Side-chain substitutions in a nanobody against a Nostocales DUF3291 protein

The site on this DUF3291 domain-containing protein from Nostocales posed a mixed chemical problem: hydrophobic side chains lay among basic and neutral polar ones, beside exposed loop backbone. A binder had to cover the nonpolar patches while satisfying the polar groups around them.

Target sequence: MFFVSSTYIQLKSPLYIPLVMFYLLRTALQVERASGKLNIRYRYMDRKYWTLSLWQDEASMKAYRNQGVHRQVMPKLSKWSSEAGFVNWYQESAKLPDWQIVEKRMQETGRRQQFGHFAG

Starting nanobody (VHH) sequence: QVQLQESGGGLVQPGGSLRLSCAASGSLDSIILIGWYRQAPGKQREQVATINSAGTPNYADSVKGRFTISRDNAKNTVYLQMNSLKPEDTAVYYCNAYWLRSEDEVAESWGQGTQVTVSS

Backbone model:
Amino acid sequence: MFFVSSTYIQLKSPLYIPLVMFYLLRTALQVERASGKLNIRYRYMDRKYWTLSLWQDEASMKAYRNQGVHRQVMPKLSKWSSEAGFVNWYQESAKLPDWQIVEKRMQETGRRQQFGHFAG
Amino acid sequence: QVQLQESGGGLVQPGGSLRLSCAASGSLDSIILIGWYRQAPGKQREQVATINSAGTPNYADSVKGRFTISRDNAKNTVYLQMNSLKPEDTAVYYCNAYWLRSEDEVAESWGQGTQVTVSS
Repeated sequence: MFFVSSTYIQLKSPLYIPLVMFYLLRTALQVERASGKLNIRYRYMDRKYWTLSLWQDEASMKAYRNQGVHRQVMPKLSKWSSEAGFVNWYQESAKLPDWQIVEKRMQETGRRQQFGHFAG
Repeated sequence: QVQLQESGGGLVQPGGSLRLSCAASGSLDSIILIGWYRQAPGKQREQVATINSAGTPNYADSVKGRFTISRDNAKNTVYLQMNSLKPEDTAVYYCNAYWLRSEDEVAESWGQGTQVTVSS
């Protein structure tokens, strides 16, 4: 069994791209050191930045998520993003799913959070 | 493909030390995570220690402080230094590696195992 984790953020504006890229680089450096990470992919499309990762187990992913730069960045998402989402699951395959499968899983069982910046 | 060959097992008295070696061959640049598992008679196989390509180790609670995993990239060999050995450490120790078969697919390789027996 392999644990799959995927997240996206949707930026409020292209003006946040340099700031977000700075933090994404730092979290990418952190994940390369993470115990139990087996594979990772990134995609930027349709104003959404997606991360897709494969892990030995959920505990390994949580240990990465809950420390370092990744932990520091989580409270700041509402300043840069209009929306964020995450989804995870276990699968028998050691193959990263296609992005279409990830998007379907996000729609069906994902958790999505709206940030009310533009509502104000 | 990645092939793994263990050595260094044997019989040792309680409190003694052994160093296991795992020589890796084949598609070495594709190795993501490599380490040691053990299985005692009648028990489930358990992870003992792993080390990733960045050099980050991870240990089972039962061996922390007594076992040290290290990697010699020049020799393509991973070592498990086992100190303060206890009868409970008696098991067949297996080298294991996760490696990229393709950009999206992870594969797993196992050695044939080496017996470690801790007995007075």

All structures and binding outcomes here came from computation, and none was measured. Residues were numbered sequentially along each chain, without an antibody numbering scheme. A script chose the substitutions, all in the nanobody, and each design was compared with its parent, the best design up to that point.

The first design carried T50Y in CDR2, where threonine had only grazed target S35. Predicted affinity fell. No reliable binding geometry emerged, and the much larger ring may not have fitted beside the target loop.

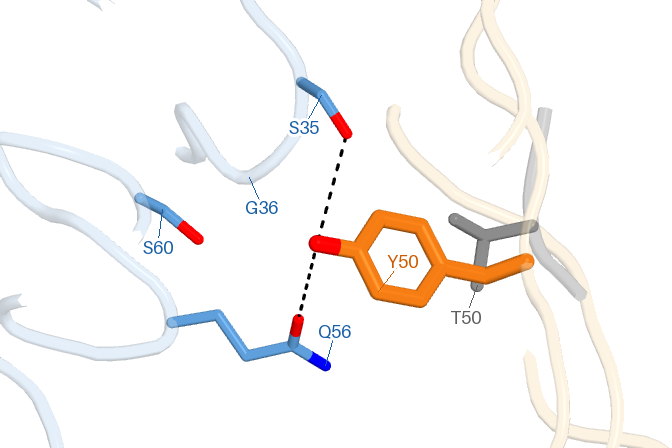
T50Y near target S35, G36, Q56 and S60, with the old side chain gray, the new one orange and target residues blue. Throughout, dashed lines are the polar contacts of just the one model drawn; a bond that most other predictions lack is treated as absent in the text.

L33I/Y98G altered a CDR1 leucine lying against target Q56 and a CDR3 tyrosine resting on target F2, L38 and Q56. The design ranked worse. Its placement was uncertain; glycine probably left a hydrophobic patch uncovered, although isoleucine could also have contributed.

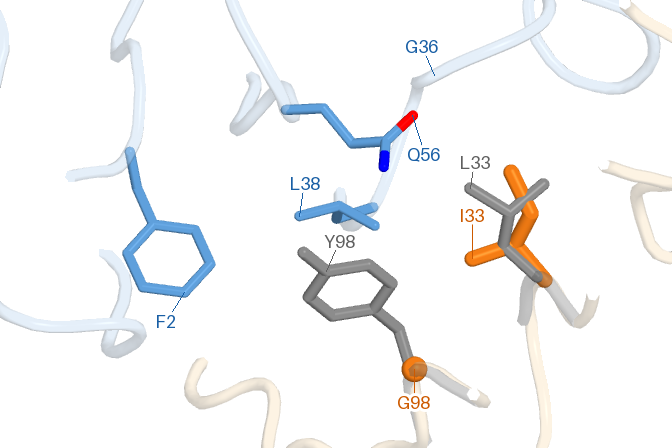
L33I/Y98G overlaid on the parent's pose, with target F2, L38 and Q56.

L100F replaced a CDR3 leucine that brushed target L38 and N39. The modelled interaction got weaker. The complex was poorly defined, perhaps because a rigid ring suited this position less well than leucine.

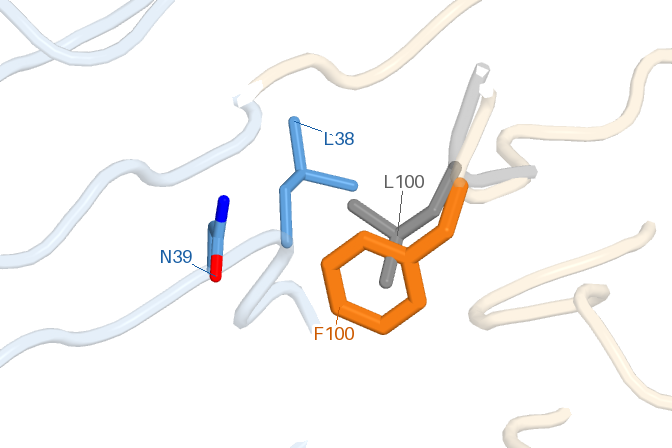
L100F beside target L38 and N39.

Y98V changed only the tyrosine that covered target F2, L38 and Q56. It was predicted to be harmful, and no dependable pose was found. Valine is hydrophobic but short, which suggested that the patch needed the reach or flat face of a ring.

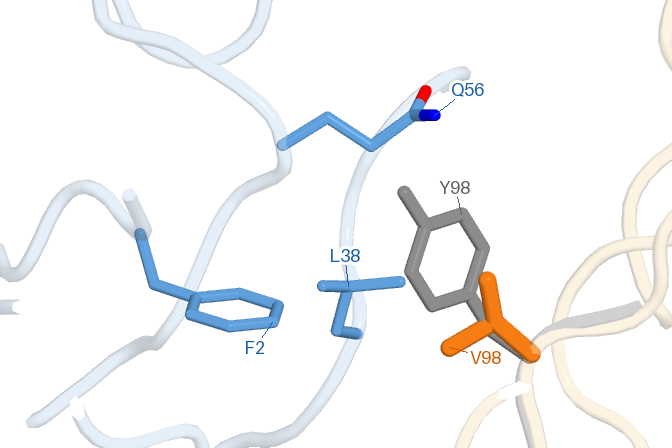
Y98V overlaid on the parent's pose, with target F2, L38 and Q56.

I32V trimmed a CDR1 isoleucine in contact with target L38. This was expected to enhance affinity, and the design became the parent. Valine still lay against L38, so the contacts did not explain the gain; the smaller side chain may have fitted more comfortably.

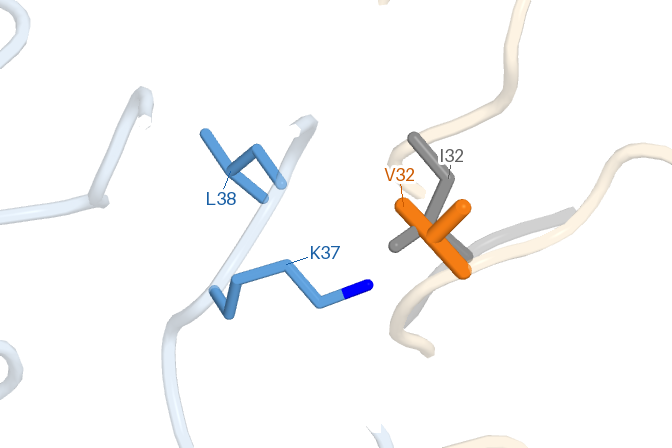
I32V beside target K37 and L38.

N58D/D104T combined changes in CDR2 and CDR3. N58 had scarcely reached target S35, while D104 lay against target K95 and formed a backbone-to-backbone hydrogen bond with target L96. Predicted affinity fell sharply. With the binding mode unresolved, neither the new charge at 58 nor the branched threonine at 104 could be singled out.

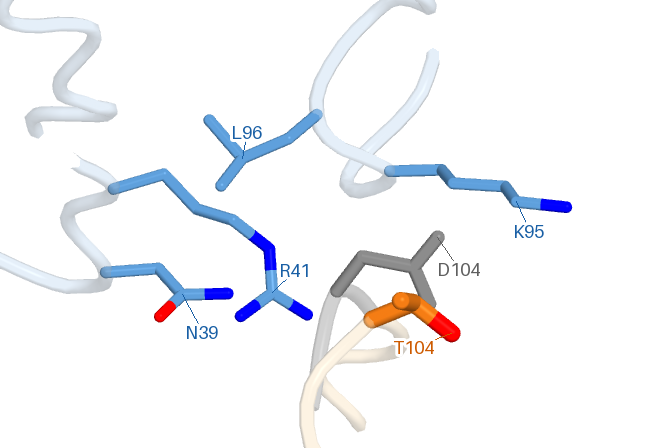
D104T overlaid on the parent's pose, with target N39, R41, K95 and L96.

P57I/D104W replaced the same aspartate, along with a CDR2 proline that had no lasting target contact. The modelled interaction got stronger, and both substitutions were carried forward. W104 kept the backbone bond and lay against target R41, L96 and W99, while I57 made no stable contact and nanobody Y98 lost touch with target Q56. An indole can cover nonpolar surface and stack against arginine, making W104 the likelier contributor, though it was not tested alone.

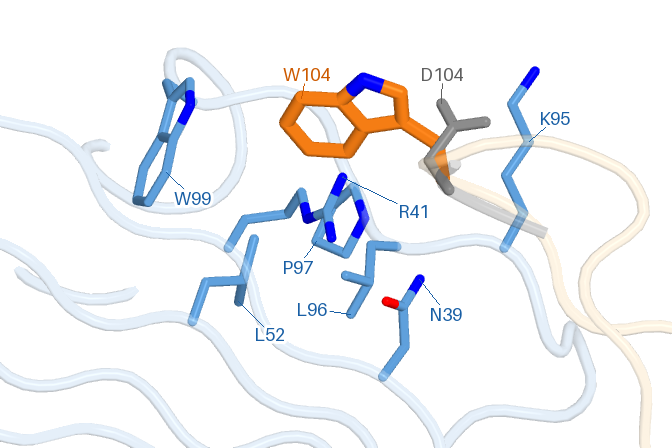
D104W among target R41, K95, L96 and W99.

T56E changed a CDR2 threonine that hydrogen-bonded to the backbone of target R33 and rested on target S35. The design ranked far worse and could not be placed with confidence. Glutamate lacks the hydroxyl donor and probably could not reproduce threonine's short-range fit to the loop.

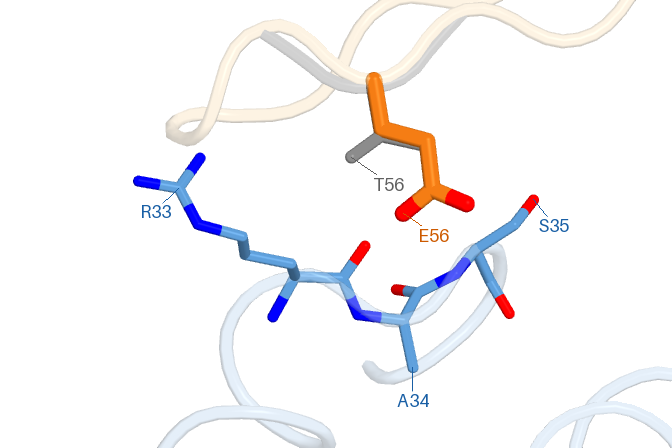
T56E overlaid on the parent's pose, with target R33, A34 and S35.

L33F/T56Y put aromatic rings in place of that threonine and of L33, which in this parent touched both target L38 and Q56. The pair was expected to reduce affinity greatly. No settled pose resulted, and either ring might have crowded a site previously filled by a smaller residue.

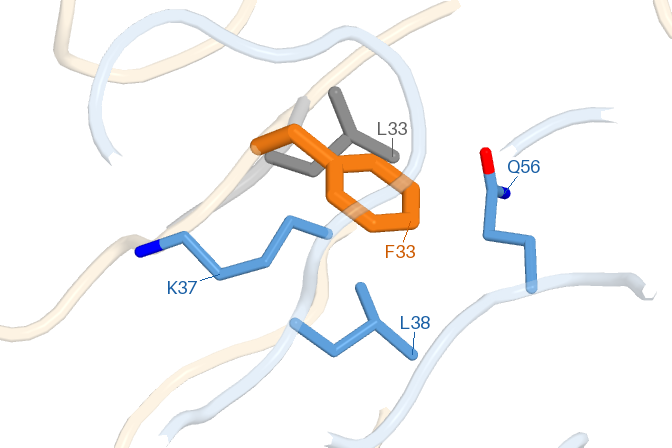
L33F overlaid on the parent's pose, with target K37, L38 and Q56.

L33T/Y98D made polar substitutions at two residues lying on target L38, with L33 also meeting target Q56 and Y98 meeting target F2. The modelled interaction got much weaker. The orientation was unresolved, plausibly because nonpolar cover had been lost and a carboxylate brought toward a hydrophobic patch.

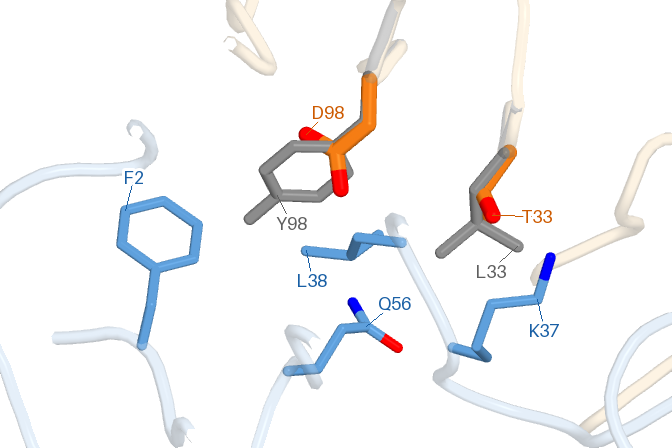
L33T/Y98D overlaid on the parent's pose, with target F2, L38 and Q56.

L100E introduced an acid where leucine now rested against target N39. Predicted affinity dropped steeply, with no trustworthy pose. Taken with L100F, this suggested that both the shape and the nonpolar character of leucine mattered.

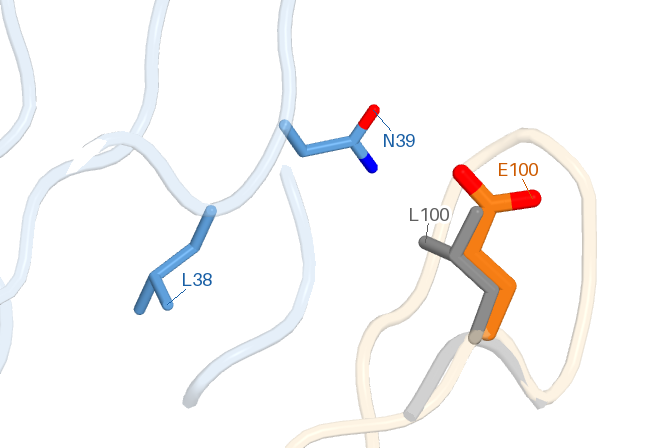
L100E beside target L38 and N39.

N52R/N58S changed two CDR2 asparagines: N52 hydrogen-bonded to the backbone of target A34, and N58 lightly touched target S35. The design ranked much worse. R52 bonded to the backbone of target E32, A34 and K37 and lay against target R33 and A34, while S58 remained marginal. However, R52 brought a positive charge close to K37, and the hydrogen bond from nanobody framework Q47 to target Q56 disappeared. These costs may have outweighed the added bonds.

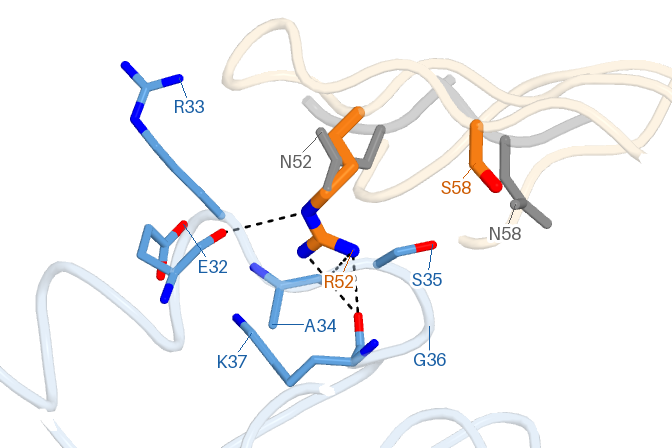
N52R/N58S beside the target segment from E32 to K37.

S53R replaced a CDR2 serine that had no persistent contact with the target. It was predicted to be helpful and was retained. The arginine made no regular contact either, leaving the gain unexplained.

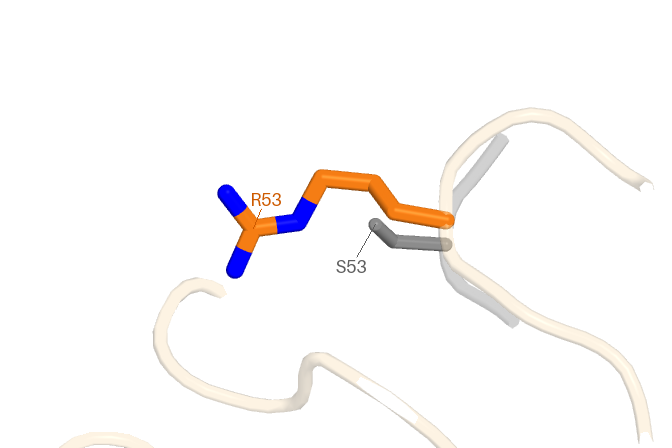
S53R, with no target residue near enough to be drawn.

S30K/Y98F changed a CDR1 serine without stable target contacts and removed the hydroxyl from the tyrosine on target F2 and L38. Predicted affinity rose, and this design became the parent. F98 kept both contacts, whereas K30 gained none that lasted. The hydroxyl therefore appeared dispensable, but the gain could not be assigned to either substitution.

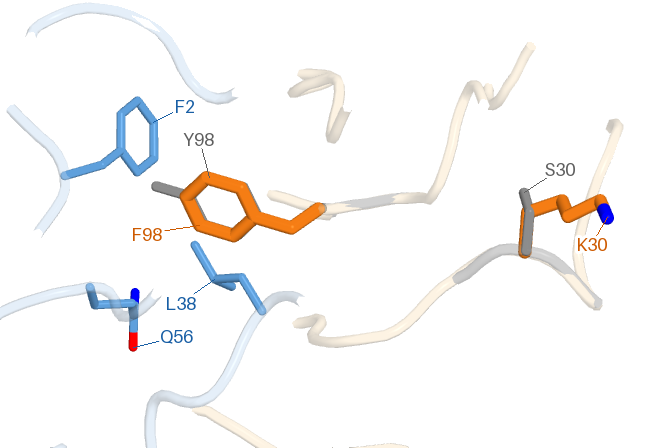
S30K/Y98F, with target F2, L38 and Q56.

N58D/E103I altered the asparagine skimming target S35 and a CDR3 glutamate that formed a salt bridge with target R41 and a backbone hydrogen bond with target N39. The pair was predicted to be very harmful, and the binding geometry was uncertain. Isoleucine could not supply the salt bridge, but N58D had now appeared in two much poorer designs and might have been responsible too.

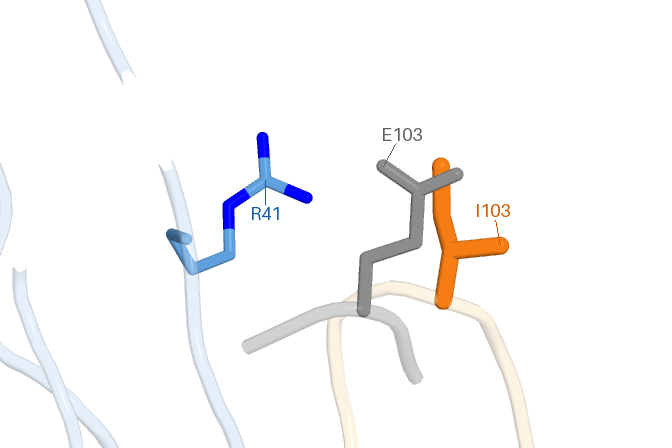
E103I overlaid on the parent's pose, with target R41.

R101K exchanged basic residues at a CDR3 position lacking any consistent target contact. Predicted affinity was essentially unchanged, and the parent was kept. Lysine preserved the charge and likewise did not engage the target.

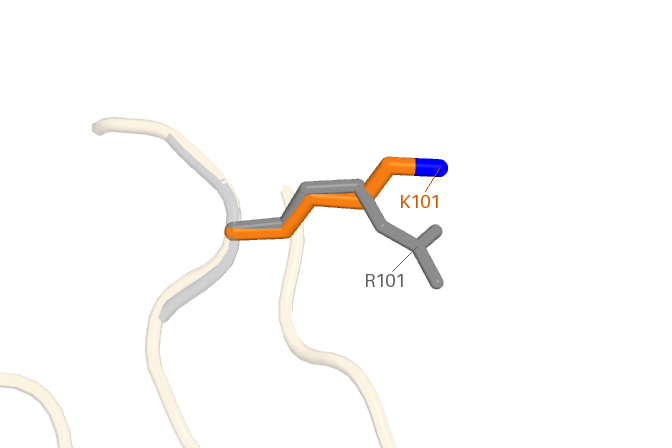
R101K, with no target residue within drawing range.

The best design overall carried S30K/I32V/S53R/P57I/Y98F/D104W. It ranked far better than the starting nanobody, and its interface was predicted with confidence.

Final sequence: QVQLQESGGGLVQPGGSLRLSCAASGSLDKIVLIGWYRQAPGKQREQVATINRAGTINYADSVKGRFTISRDNAKNTVYLQMNSLKPEDTAVYYCNAFWLRSEWEVAESWGQGTQVTVSS

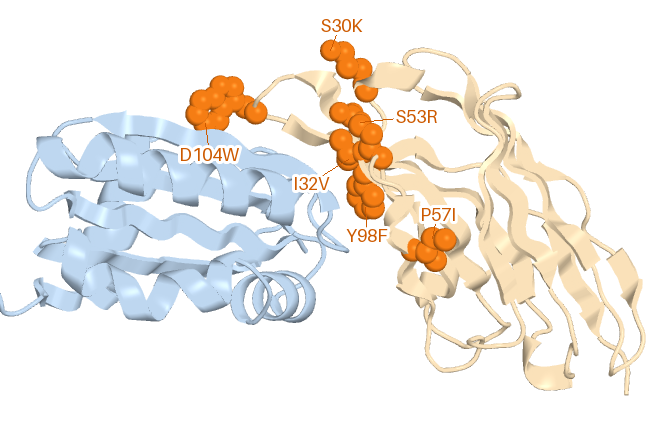
The final complex, with the target pale blue, the nanobody pale orange and side chains differing from the start as orange spheres.

The predictions favored nonpolar cover for target F2 and L38, supplied by an aromatic ring at nanobody position 98, valine at 32 and leucine at 33. In CDR3 they favored leucine at 100 against target N39 and tryptophan at 104 against target R41, L96 and W99, and the best design kept E103 paired with R41. Nanobody W104 and V106 made backbone hydrogen bonds to target L96 and A94, respectively, with V106 also lying against target L38, N39 and L54. Compact polar residues, N52 and T56, suited the backbone of target A34 and R33, while framework Y37 and Q47 hydrogen-bonded to target Q56.

The predictions disfavored a small side chain at 98, a bulky ring at 50 or 100, and glutamate at 56 or 100, despite the site's basic residues. Aromatics at 33 and 56, arginine at 52, aspartate at 58 and loss of the acid at 103 also warranted caution, although each was seen only alongside another substitution.